# Side-chain changes in a minibinder against the ASC-1 transcription coactivator

The target is the ASC-1 transcription coactivator from Foxborovirus, or possibly one domain of it.

Target sequence: MTHNTLTAQMFDALASVDLGSGDATHTGDRVDVSVYAPFDNGEERELVISRDRAYPDGLGWRTYGDYTGERHHRTIGDVVDYVGWYAQRYGDVEPVAPVALRLFDGGATVAV

The binder is a 90-residue miniprotein with an N-terminal strand and three helices.

Starting sequence: SVEFEVNFDGSLESAQAIVFALDDYFMRLARKYGFDSESAKKVFELSDKLSRLLFDAKARGEFTEEEKEEFKKLLKEALYYLKIYIEENQ

Predicted starting complex, target first:
């Protein structure tokens, strides 16, 4: 696969991620994600995603985010997970889970 | 009262479930109560460290034994301060 094809697949995979009021933009072999703080100033936070050519198999990904800096990810799925985490933490994605969360197979349960 | 039931088995799947649940729950409370207390700042910092351990390990494909022990340590600390944070705002 070419780098553009892989980046397009990664961009398409982000369609499943709740970005709140933010969005993602695909240009060439780069994807830019913008999210907005949930508090009164609405600060924009950016996360840039590109191919990480340092990985031996050439399938890796690099993200560079406001507050988080540079991160490396092996798969498109790992990037999708990371963007979801980033949007939840730095964006305005509202938690939809009830107060008590139950996690299976070694997860956490919190009741309030 | 606040009760936590957390079980980390050393796997990436387990750690991911924990990190996402902790962050989702904490951020929901923080939007309501704010980030100003020492306990809230500690939870924010510790959950960030947990996320860094998780995603660094995912990039390699597994946790090292040292990272598993560090994850457990940070998780215990995060839950300790999370309980304080919740109790301060009840």

The target's site includes a helix bearing acidic D78 and D81, aromatic Y82 and W85, and polar Q88 and R89. A strand carrying R71 precedes it, and it is followed by a loop around P95 and a largely nonpolar stretch from V99 to V112. All structures and outcomes here come from computation, and none has been measured. Each step alters the running best and is compared with it.

## 1. S47Q

S47Q likely makes the binder neither tighter nor looser than the starting design. In the binder's second helix, S47 hydrogen-bonds to target R89, whereas the longer glutamine only grazes it. Other contacts appear, including a hydrogen bond from binder D23 to target Q88, and may offset the loss. The serine stays.

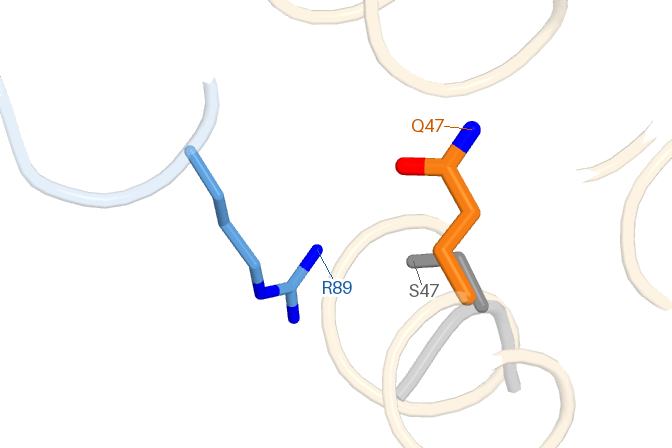
S47Q beside target R89, with the old side chain in gray, the new one in orange and the target in blue. Dashes in these pictures mark polar contacts in a single prediction; a bond that most other predictions lack is treated as absent in the text.

## 2. E5H

The predicted outcome of E5H for engagement of the target is no change. E5, on the binder's strand, has no lasting contact with the target. Histidine lies against target L101, R102 and T109, and its backbone pairs with that of R102. These additions bring no evident benefit, and the mutation is not kept.

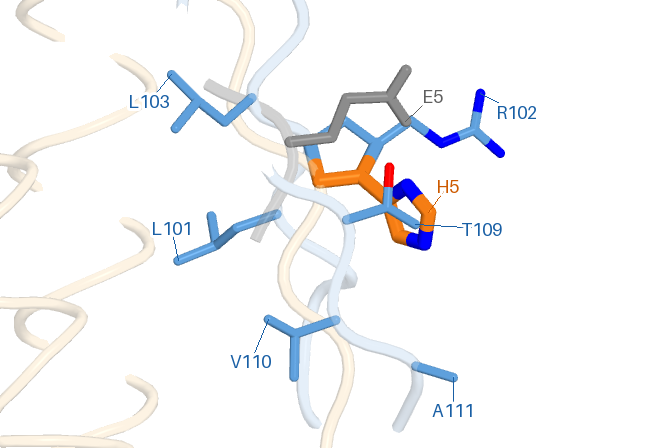
E5H with target L101, R102, L103 and T109 to A111.

## 3. D24A

The D24A variant is predicted to bind far more tightly than the running best. In the binder's first helix, D24 rests against target P95, while alanine only brushes Q88, P95 and V96. With no substantial contact added, the benefit probably comes from what is removed: a negative charge is costly to shield from water beside a mostly nonpolar loop. D24A is carried forward.

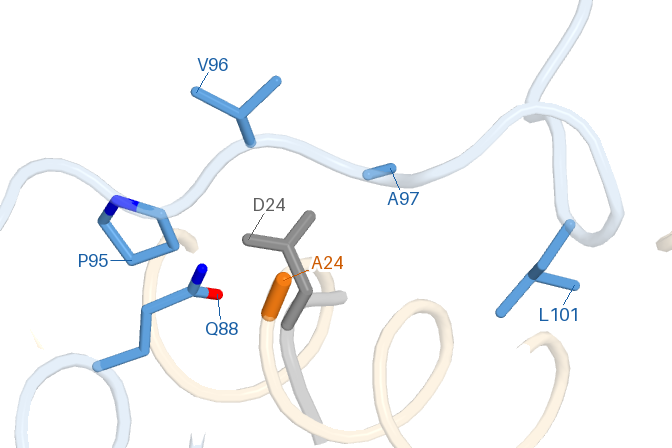
D24A with target Q88, P95, V96, A97 and L101.

## 4. A21Q

A21Q likely leaves binding as tight as in the running best. A21, in the first helix, touches target L101. Glutamine instead reaches target P98, V99 and A100 and hydrogen-bonds to the A100 backbone. The new bond may only repay the cost of taking an amide out of water. Alanine is retained.

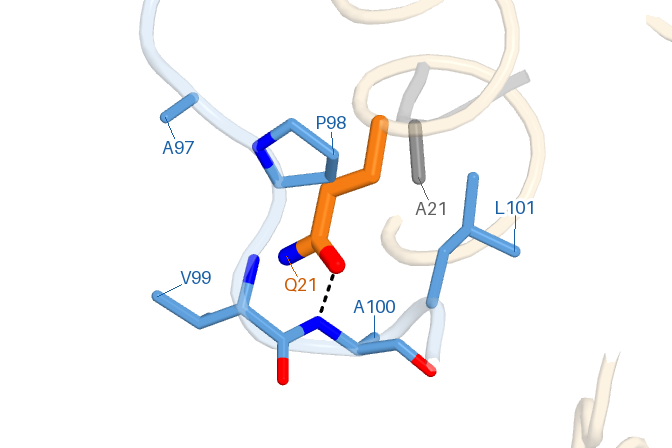
A21Q with the target segment from A97 to L101.

## 5. R28V

For R28V, the computed outcome is no change in engagement. Both arginine and valine at this first-helix position lean on target P95. That suggests the contact needs only some hydrocarbon surface, which either the arginine stem or valine can supply. The running best keeps R28.

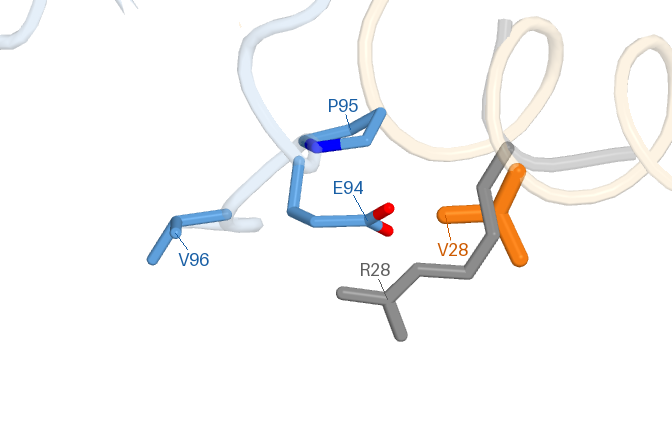
R28V with target E94, P95 and V96.

## 6. F55Y

The F55Y variant is predicted to bind far less tightly than the running best. F55, in the second helix, sits against the aromatic rings of target Y82 and W85. Tyrosine keeps Y82 and hydrogen-bonds to its backbone, but trades W85 for target H73. Accommodating the hydroxyl plausibly draws the ring out of a favorable nonpolar seat, and new hydrogen bonds elsewhere do not compensate. F55 stays.

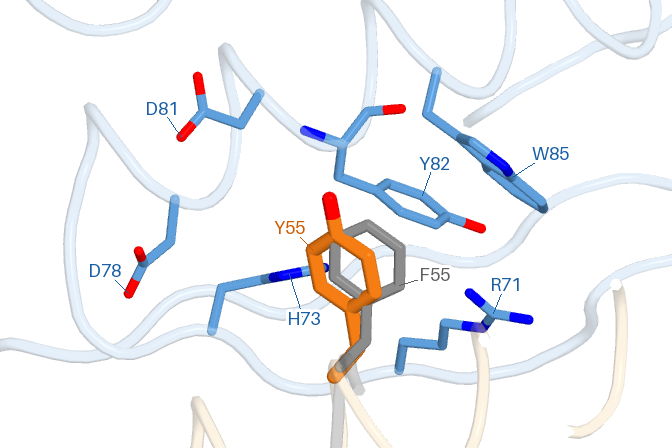
F55Y with target R71, H73, D78, D81, Y82 and W85.

## 7. D23F

D23F likely makes a much looser binder than the running best. D23, in the first helix, forms a salt bridge with target R89; phenylalanine touches R89 but cannot pair with its charge. Nearby, binder F20, M27 and R28 lose their respective contacts with target D81, R89 and P95. This wider loss suggests that the bulky ring disturbs how the helix sits, which may matter more than the missing salt bridge. The mutation is dropped.

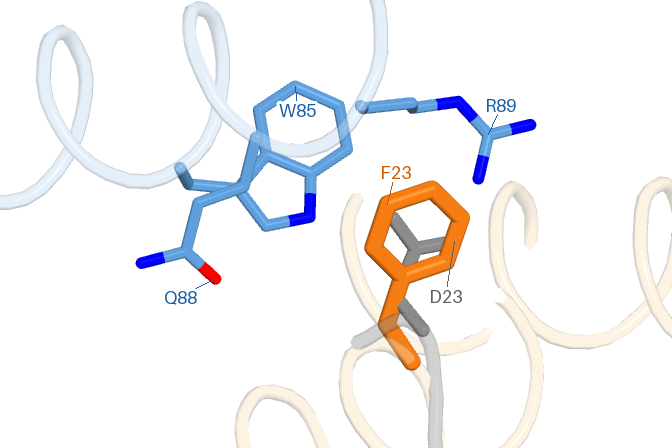
D23F with target W85, Q88 and R89.

## 8. V6W

The modelled outcome of V6W is unchanged engagement. On the binder's strand, V6 touches target L101, while tryptophan spreads across L101 to L103 and hydrogen-bonds to the R102 backbone. The binder shifts, pairing the backbone of its F4 with target A100 and parting its R28 from target P95. This appears to be a different arrangement of similar worth, and V6 remains.

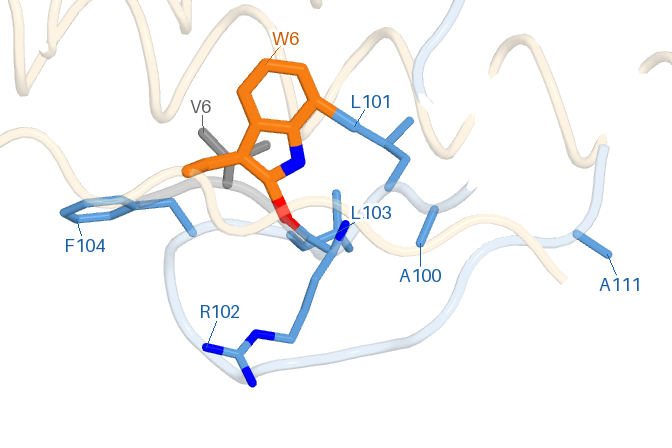
V6W with target A100 to F104 and A111.

## 9. F4I

The F4I variant is expected to bind as tightly as the running best. Binder F4 meets target V110 through both its side chain and a backbone hydrogen bond. Isoleucine keeps that bond and moves its side-chain contact to target V112. The strand pairing seems to accept either hydrophobic residue. F4I is not adopted.

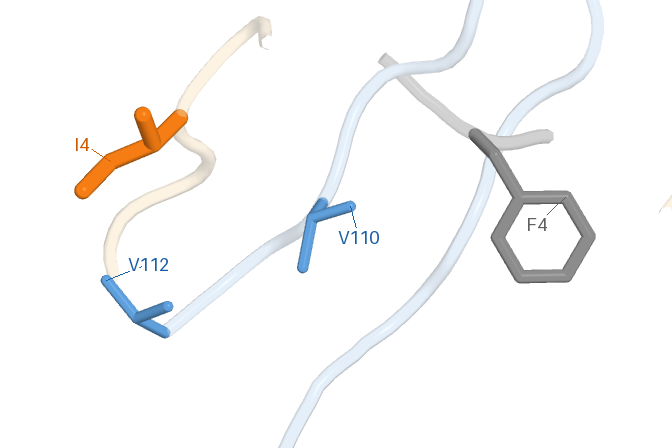
F4I with target V110 and V112, the old binder laid onto the new pose.

## 10. S51V

S51V likely makes the binder tighter than the running best. Both residues, in the second helix, lie against target W85, but valine offers the indole ring methyl groups in place of a hydroxyl, probably a better match. Binder D23 also gains a hydrogen bond to W85 while packing less closely with target R89, and binder F55 loses touch with W85. S51V joins D24A in the running best.

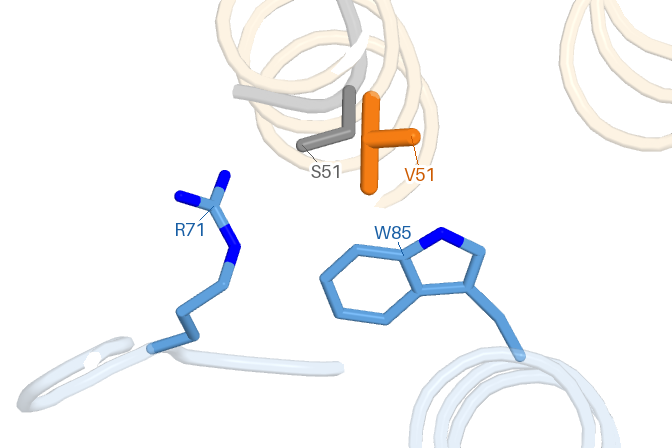
S51V with target R71 and W85.

## 11. D56A

D56A produces no change in predicted engagement. D56, in the second helix, forms a salt bridge with target R71, and alanine has no consistent target contact. Salt bridges often contribute little when water can solvate the separate charges, which may be the case here. The running best retains D56.

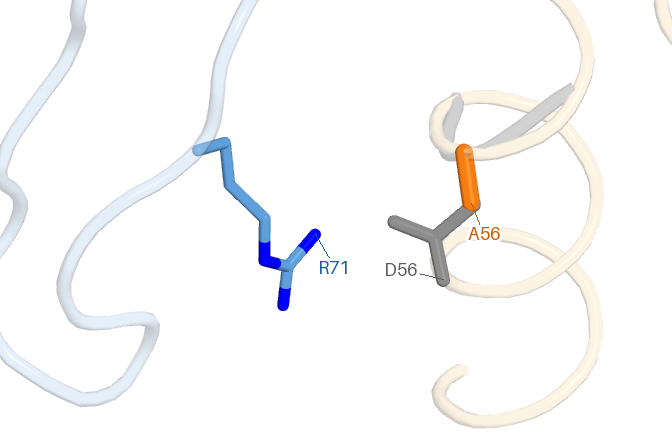
D56A with target R71.

## 12. R52D and L79R

The variant carrying R52D and L79R is predicted to bind more tightly than the running best. In the second helix, R52 makes a backbone hydrogen bond to target R71 but also puts two positive charges close together; aspartate forms a salt bridge there instead. In the third helix, L79 touches target V110, whereas arginine lies along target L103 and F104 and hydrogen-bonds to the L103 backbone.

The binder also shifts. Its V2 and V6 gain backbone pairing with target V112 and A108, while its E5 loses pairing with target R102. Relief of repulsion and the rearranged strand are both plausible causes, but neither mutation is tested alone, so neither can take the credit. Both are carried forward.

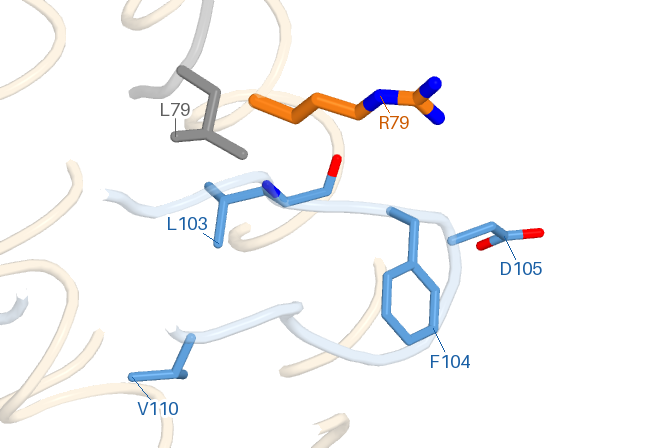
L79R with target L103, F104, D105 and V110.

## 13. V6L

V6L likely makes the binder neither tighter nor looser. Leucine preserves the backbone hydrogen bond between binder V6 and target A108 and adds a side-chain contact with target V110. Along the same strand, binder E3 and N7 come away from target T109 and F104, so gains and losses may cancel. Valine stays.

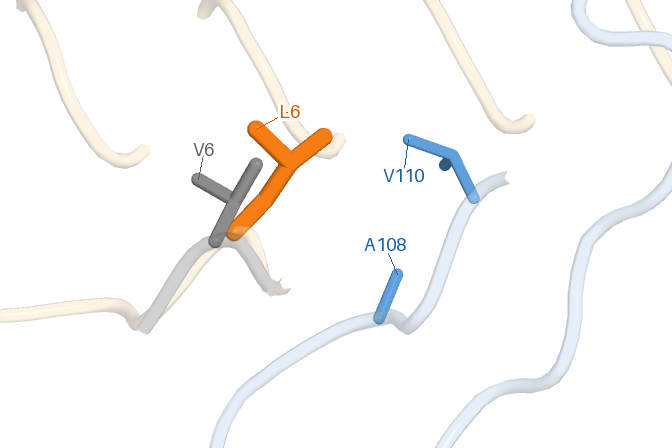
V6L with target A108 and V110.

## 14. F55Q

The predicted outcome of F55Q is a loss of engagement. Binder F55 now lies against target R71, D81 and Y82, and glutamine keeps only Y82. Binder F20 also loses its contact with target D81. A flexible amide probably cannot replace the broad face of the ring. Taken with F55Y, this points to a position that favors an aromatic ring without a polar group. F55 is kept.

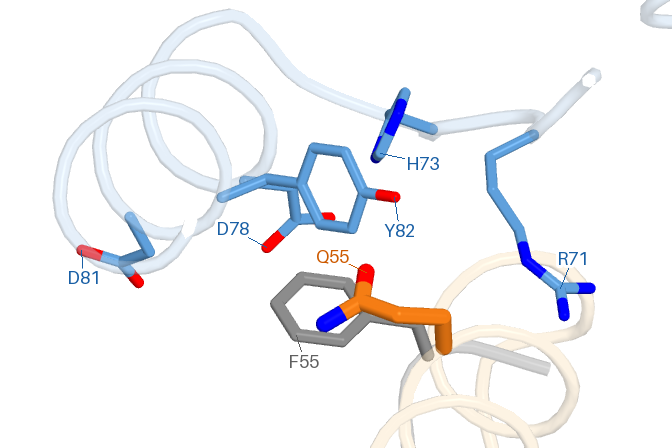
F55Q with target R71, H73, D78, D81 and Y82.

## 15. A24N

The A24N variant is modelled as binding as tightly as the running best. Binder A24 touches target A97. Asparagine keeps that contact, adds target V96, and hydrogen-bonds to target Q88 and the V96 backbone. Because it is nearly the size of aspartate but neutral, its tolerance suggests that charge was the trouble with D24, although the surrounding design has since changed. Alanine remains.

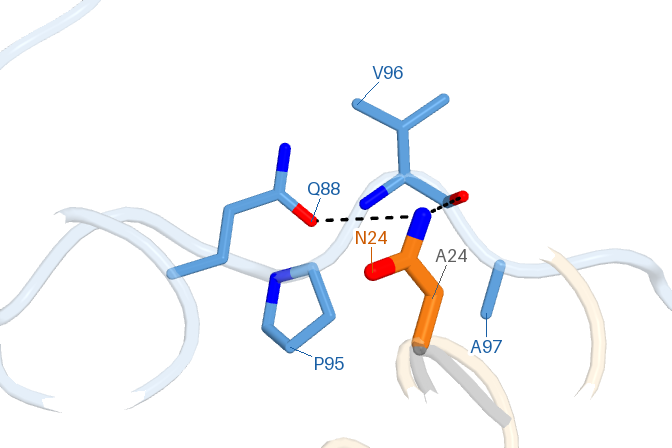
A24N with target Q88, P95, V96 and A97.

## 16. D23G and M27I

Together, D23G and M27I likely leave the binder neither tighter nor looser. In the first helix, glycine gives up D23's salt bridge with target R89 and its hydrogen bond to target W85. Isoleucine keeps M27's contact with R89 and also reaches target P95. Either the aspartate's bonds are dispensable or isoleucine compensates, and the paired change cannot tell us which. The result fits the idea that bulk contributed to the loss with D23F. Neither mutation is kept.

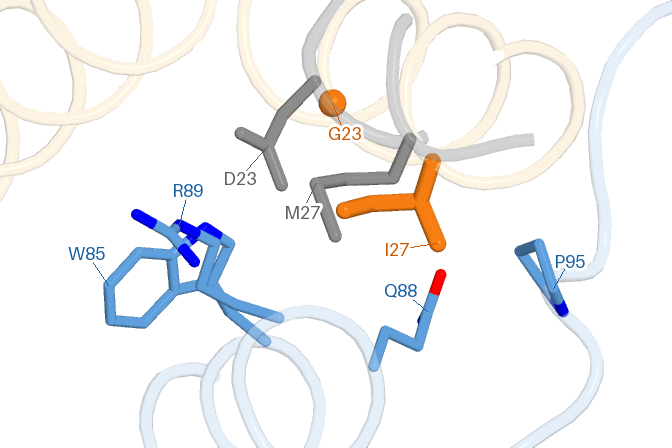
D23G and M27I with target W85, Q88, R89 and P95.

## The best design

The best design of the series carries D24A, S51V, R52D and L79R. It is predicted to bind far better than the start, and its interface is modelled with confidence.

Final sequence: SVEFEVNFDGSLESAQAIVFALDAYFMRLARKYGFDSESAKKVFELSDKLVDLLFDAKARGEFTEEEKEEFKKLLKEARYYLKIYIEENQ

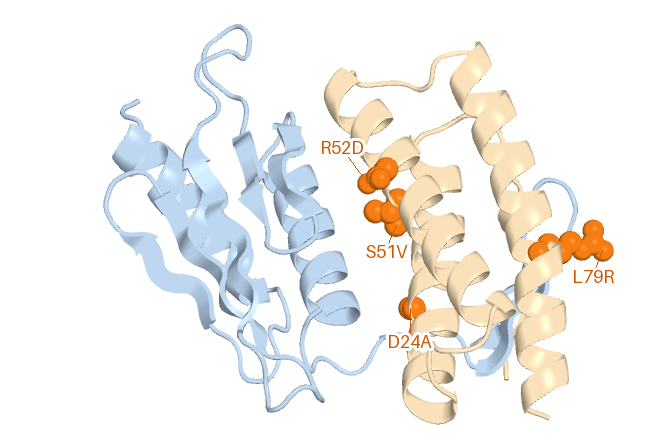
The whole final complex, with the target in pale blue, the binder in pale orange and the side chains that differ from the start as orange spheres.

## What this target wants from a binder

At the target's helix, the predictions favor nonpolar cover for Y82 and W85, supplied by binder F20, V51 and F55. Position 55 does best with phenylalanine among the residues tried, and position 51 prefers valine to serine. Complementary charges surround this patch: binder D52 and D56 face target R71, binder D23 and D48 face target R89, and binder K58 faces target D78 and D81. Not every pair is needed, since D56 can go without predicted cost.

Beside the target's P95 loop, the predictions favor a compact, uncharged residue at binder position 24, either alanine or asparagine. Farther along, binder V2, F4, V6 and F8 pair through their backbones with target V112, V110, A108 and G106, and positions 4 and 6 tolerate the other hydrophobic side chains tried. Binder L22, Y25, L75 and R79 cover the target around L101 and L103, though R79 is supported only in combination with D52.

The predictions argue against a negative charge at binder position 24, a bulky ring at 23, a polar group at 55 and, less certainly, a positive charge at 52. They also give little reason to add contacts for their own sake, since new hydrogen bonds at positions 5, 6, 21 and 24 leave expected binding unchanged.